Biochemist: The target is a transcriptional regulator from Weissella: MADKLDHILSDYFTGRLDANIKASELVKQFGQAINQRHLDMWLFQSHVIGSVLQLESEQHIKTFRARYGNHDSWDDVAIEASVDKRTCQRWRDSFKNKLKNVL

The starting nanobody, numbered sequentially along its chain, is: QVQLQESGGGLVMTGGSLRLSCAVSGRTLVLKAVAWFRQAPGKEREFVSGMSWTLGSTYSADSVKDRFTISRDKTKNTVYLQMNSLKPEDTAVYYCAAALAFSVSLIRRPDEYDYWGQGTQVTVSS

Folding the sequences together gives this model.
Amino acid sequence: MADKLDHILSDYFTGRLDANIKASELVKQFGQAINQRHLDMWLFQSHVIGSVLQLESEQHIKTFRARYGNHDSWDDVAIEASVDKRTCQRWRDSFKNKLKNVL
Amino acid sequence: QVQLQESGGGLVMTGGSLRLSCAVSGRTLVLKAVAWFRQAPGKEREFVSGMSWTLGSTYSADSVKDRFTISRDKTKNTVYLQMNSLKPEDTAVYYCAAALAFSVSLIRRPDEYDYWGQGTQVTVSS
Repeated sequence: MADKLDHILSDYFTGRLDANIKASELVKQFGQAINQRHLDMWLFQSHVIGSVLQLESEQHIKTFRARYGNHDSWDDVAIEASVDKRTCQRWRDSFKNKLKNVL
Repeated sequence: QVQLQESGGGLVMTGGSLRLSCAVSGRTLVLKAVAWFRQAPGKEREFVSGMSWTLGSTYSADSVKDRFTISRDKTKNTVYLQMNSLKPEDTAVYYCAAALAFSVSLIRRPDEYDYWGQGTQVTVSS
């Protein structure tokens, strides 16, 4: 089952987070009220996730992009990475642990 | 962890054209925005043109929007600024910058950019 952080990561890697930010700012630009707290939250999420990803190897980043951006199964992600599924899931868990106390 | 290197600057006549390139290397998978800024002597750094890395949408300052076009080549991780109908007031050092977050309202702000190139000089003569 996907938790809240898995949903945020999916929004990050699919580009939906960027699209939400853009949509909110366009509504504001046309003079309509927006939820400023949501906009600030999305900007914060994008920056934090990007910052933590800078600490990850390129292989880890590609793994997370495949899982969260393309919605590939962990079995397919593991094949692409040429490692076993358990290894990919340990990379995911380590990555999510770095984010949990910030997000 | 992201490196930006500008090239393509130089001397050009008023009305001429020039294409700047920004080679982006390192951990480019995390980037959300890339932009060009410029700084003339004695002036503050100003936004020229920028783009969303993931959505592909582009944004330009009003003073250049009909003359400058930002684009990228995904296969080369290179961002371009095509500058047409150049004027003496376009004379400046041009900087490429990249950011970890994208926002339409923040894409224009220099302090929202995490990585910067060293700049390339563009000089437009009469």

Structural biologist: All the structures and binding effects we discuss are computed predictions, not laboratory measurements.

Biochemist: Would you expect L100Q/A101S to loosen the binder's hold?

Structural biologist: In CDR3, L100 lies against target H47, G50 and S51, its backbone hydrogen-bonding to S46, while binder A101 touches H47. Yes, the predicted hold loosens. No reliable pose emerges, but polar side chains may suit this helical patch poorly.

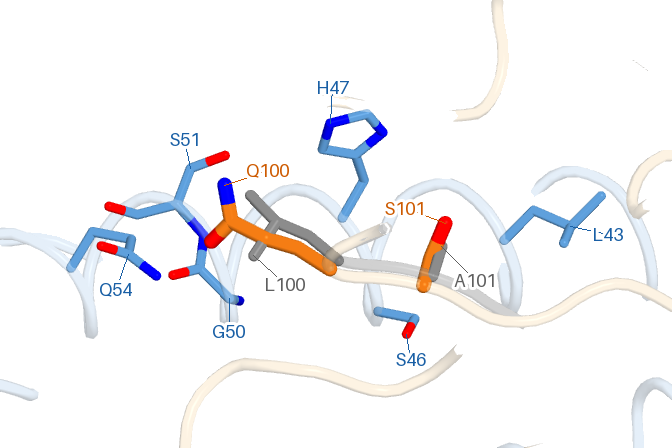
L100Q/A101S overlaid on the earlier pose, with old side chains gray, new ones orange, and target residues, including H47, G50 and S51, blue. Here and below, any dashes link polar atoms that lie close in one sampled model; the discussion ignores those that don't recur across predictions.

Biochemist: If L55I/Y115R were made, would binding suffer?

Structural biologist: L55 in CDR2 rests on target D18 and K22, and Y115 in CDR3 hydrogen-bonds to target Q54. Yes, predicted binding suffers. The new contacts are uncertain, and either altered branching or a disrupted hydrogen bond could be responsible.

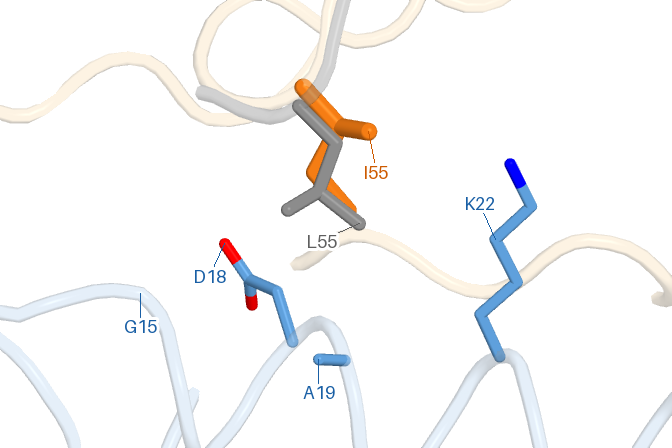
L55I beside target D18, A19 and K22.

Biochemist: Does F102H/L106N render the binder less effective?

Structural biologist: In CDR3, F102 packs against target D18 and K22, while L106 grazes target L43. Yes, it is predicted to bind less well. Its placement is unclear, though both mutations remove hydrophobic surface, which may matter.

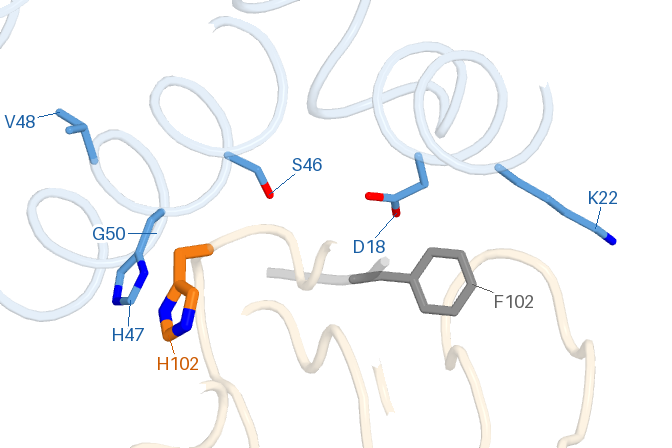
F102H overlaid on the earlier pose near target D18 and K22.

Biochemist: Does S105F/L106R make the association less stable?

Structural biologist: S105 in CDR3 hydrogen-bonds to target E25 through backbone and side chain, and L106 brushes target L43. No, the modelled association becomes more stable, making this the current lead. F105 lies against target E25, K28 and Q29, while R106 forms a salt bridge with target D40 and contacts L43. Elsewhere, binder V30 and S103 gain contacts, and R27, K32 and L55 lose some. Added packing and charge pairing may outweigh the lost hydrogen bonds, but neither mutation can be credited alone.

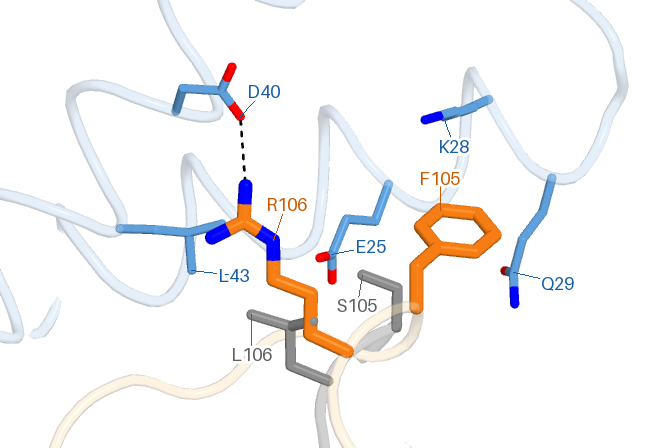
S105F/L106R with target E25, K28, Q29, D40 and L43.

Biochemist: Does adding R27F/V104N give a better or a worse binder?

Structural biologist: R27 in CDR1 touches target Q54 and hydrogen-bonds to the E56 backbone. V104 in CDR3 meets target E25 through packing and a backbone hydrogen bond. The prediction is a far worse binder, without a dependable pose. Phenylalanine cannot donate arginine's hydrogen bonds, and asparagine is more polar than valine, so either could hurt.

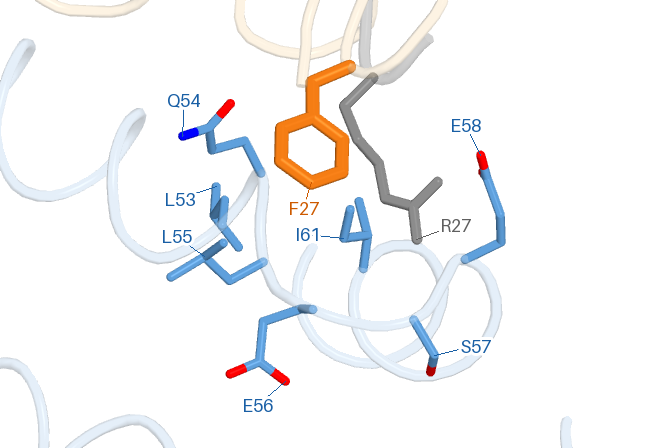
R27F overlaid on the earlier pose near target Q54, E56 and E58.

Biochemist: Would you expect L100Q alone to loosen the hold?

Structural biologist: The leucine still sits against target H47, G50 and S51. Yes, the predicted hold loosens greatly, and here the mutation is isolated. I cannot specify new contacts, but glutamine may bury a polar amide without suitable partners.

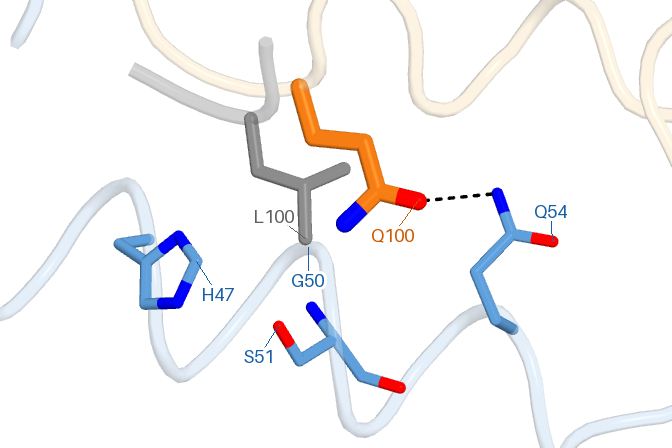
L100Q beside target H47, G50, S51 and Q54.

Biochemist: With R27T/S103R, would binding suffer?

Structural biologist: R27 reaches target Q54 and E56, while S103 in CDR3 hydrogen-bonds to target E25 and touches L43. Yes, computed binding suffers badly, and the pose is unresolved. Threonine may be too short, or arginine too large for serine's space.

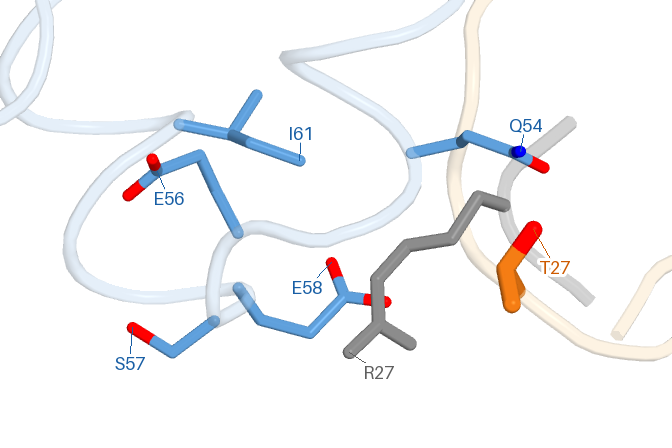
R27T overlaid on the earlier pose near target Q54, E56 and I61.

Biochemist: Does L29H/F105Y make the binder less effective?

Structural biologist: L29 in CDR1 lightly touches target I61 and R65, and F105 covers target E25, K28 and Q29. Yes, it is predicted to be much less effective, with no trustworthy placement. Both mutations add polar groups, which might be costly to bury.

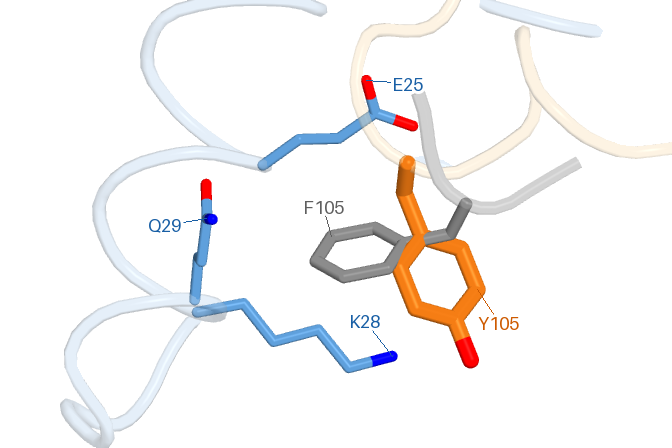
F105Y beside target E25, K28 and Q29.

Biochemist: Does L100Y destabilize the association?

Structural biologist: This replaces the leucine against target H47, G50 and S51. Yes, the modelled association is less stable, though the loss is smaller than with L100Q alone. The geometry is uncertain, but the ring may keep some nonpolar contact while fitting less well.

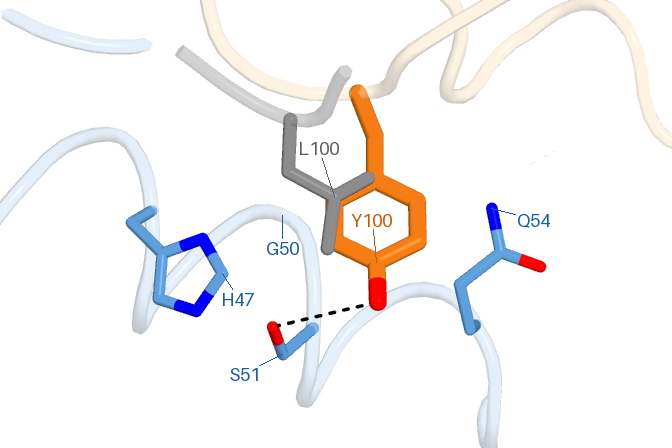
L100Y beside target H47, G50, S51 and Q54.

Biochemist: Could you assess whether S103F/D114S makes a better or a worse binder?

Structural biologist: S103 contacts target E25 and L43, and D114 in CDR3 hydrogen-bonds to target H47. A much worse binder is predicted, with no settled pose. Phenylalanine might crowd the interface, although the loss of aspartate could also contribute.

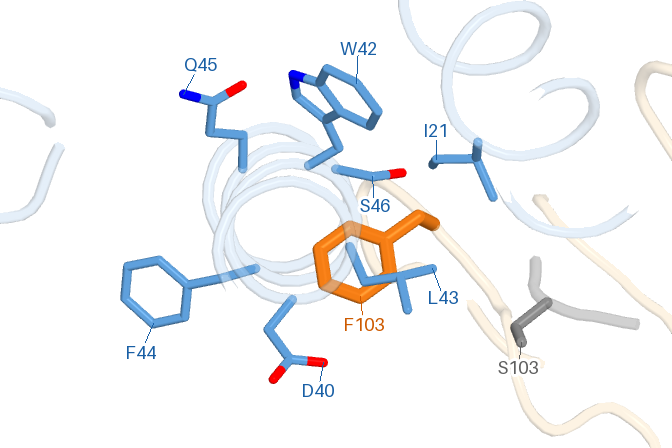
S103F overlaid on the earlier pose near target I21, L43 and S46.

Biochemist: Would you expect S103D to loosen the hold?

Structural biologist: The serine hydrogen-bonds to target E25 and rests against L43. No, the predicted hold tightens, and S103D joins the current lead. D103 keeps the L43 contact but loses the hydrogen bond. Binder K32 regains a hydrogen bond to the target Y12 backbone, and binder T54 and L55 pack against target D18. Meanwhile, binder V104 loses its bond to target E25, F105 its contact with target Q29, and R106 its bridge to target D40. A small side chain may let the loops resettle, but these contacts do not clearly explain the gain.

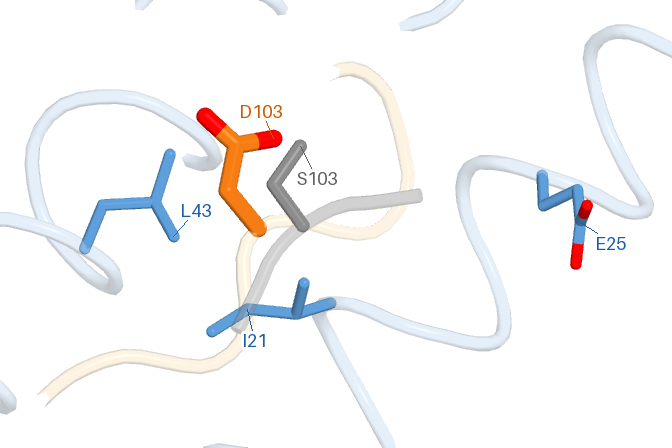
S103D with target I21, E25 and L43.

Biochemist: If S57T/D114Q were added, would binding suffer?

Structural biologist: S57 in CDR2 leans on target K22, and D114 now only skims target H47. No, predicted binding improves, and both mutations enter the current lead. T57 and Q114 make only glancing contact with those same partners, so the contacts leave the improvement unexplained.

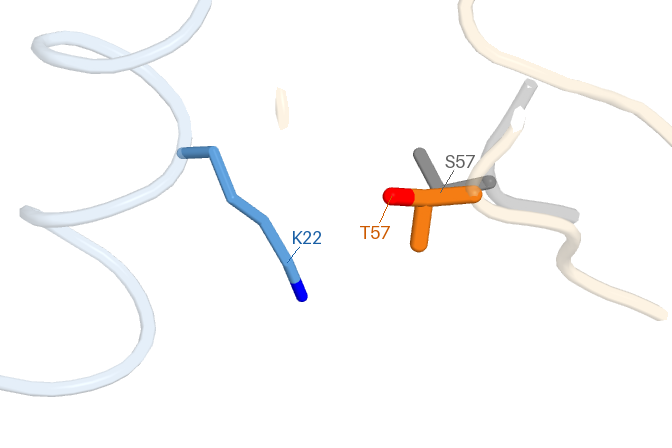
S57T beside target K22.

Biochemist: Does L100F/V104I render the binder less effective?

Structural biologist: L100 now touches target H47 and keeps its backbone bond to S46, while V104 sits against target I21 and E25. Yes, it is predicted to be far less effective. F100 trades those contacts for target G50, S51 and Q54, and I104 retains only E25. Binder Y59 loses a hydrogen bond to target E25, and binder R27 and T54 lose packing. The extra bulk may displace CDR3.

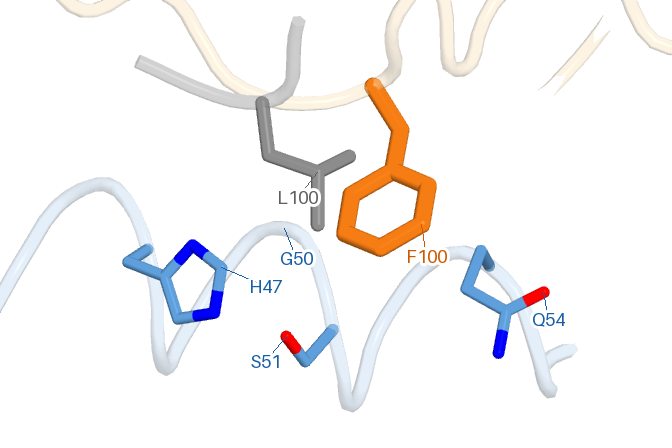
L100F with target H47, G50, S51 and Q54.

Biochemist: Does L100F/D103S make the association less stable?

Structural biologist: L100 engages target S46 and H47, and D103 touches target L43. Yes, computed stability falls sharply, leaving no reliable pose. This reverses a favorable mutation, and the ring may also fit poorly.

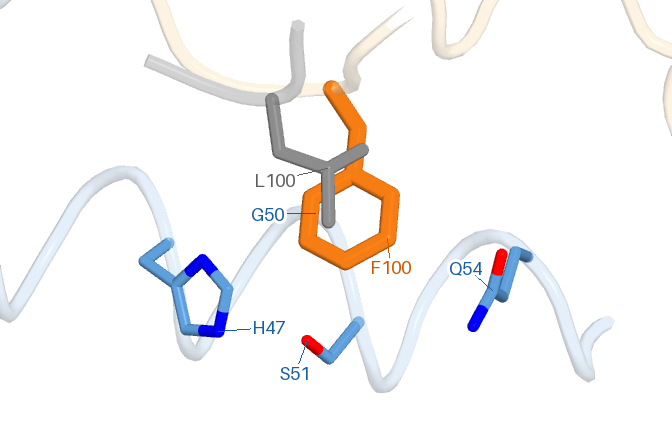
L100F near target H47, G50, S51 and Q54.

Biochemist: Does K32V give a better or a worse binder?

Structural biologist: K32 in CDR1 packs against target Y12 and D18, hydrogen-bonding to the former's backbone and forming a salt bridge with the latter. The prediction is a far worse binder. Its contacts are unresolved, but valine lacks lysine's reach and charge, which probably explains the loss.

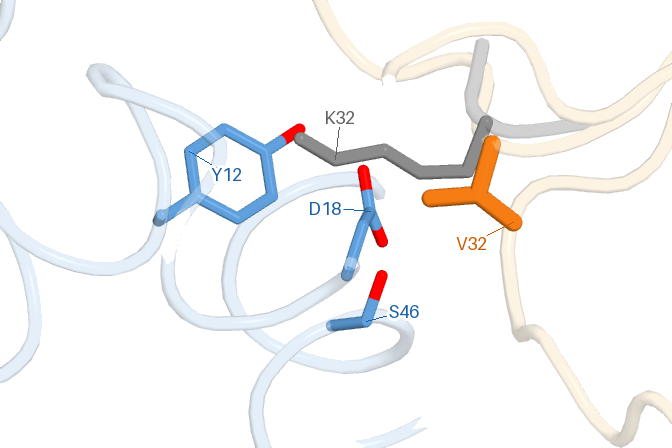
K32V with target Y12, D18 and S46.

Biochemist: Would you expect Y115R alone to loosen the hold?

Structural biologist: Y115 hydrogen-bonds to target Q54. Yes, the predicted hold loosens greatly, and the binder cannot be placed with confidence. Arginine can also donate hydrogen bonds, so tyrosine's shape or neutrality may be what matters.

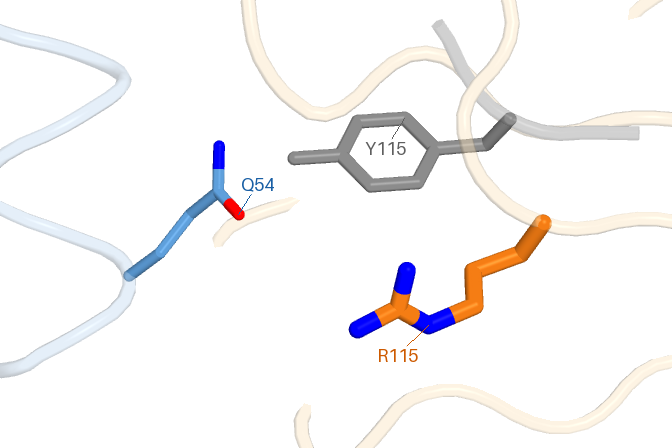
Y115R beside target Q54.

Biochemist: Which design is best overall?

Structural biologist: The one carrying S57T/S103D/S105F/L106R/D114Q, which has a confidently modelled interface and is predicted to bind far better than the start: QVQLQESGGGLVMTGGSLRLSCAVSGRTLVLKAVAWFRQAPGKEREFVSGMSWTLGTTYSADSVKDRFTISRDKTKNTVYLQMNSLKPEDTAVYYCAAALAFDVFRIRRPDEYQYWGQGTQVTVSS

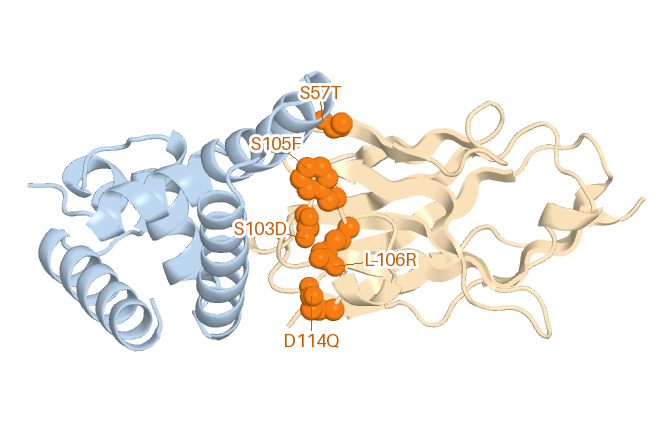
The final complex, with the target pale blue, the binder pale orange, and side chains that differ from the start as orange spheres.

Biochemist: What does this target want from a binder?

Structural biologist: The predictions favor a largely hydrophobic CDR3 against the target's helices: leucine at 100 on target H47, phenylalanine at 102 on target D18, I21 and K22, valine at 104 on target I21 and E25, and phenylalanine at 105 across target S24, E25, K28, I34 and L39. Around these, they favor lysine at 32 for target Y12 and D18, and tyrosine at 115 for target Q54. Arginine at 27 reaches the target E56 backbone and pairs with E58, and aspartate is preferred to serine at 103.

They disfavor glutamine or tyrosine at binder position 100, valine at 32 and arginine at 115. Phenylalanine at 100 and bulky residues at 103 also look risky, but that evidence comes from paired mutations, as does the support for the side chains at 27, 57, 102, 104, 105, 106 and 114.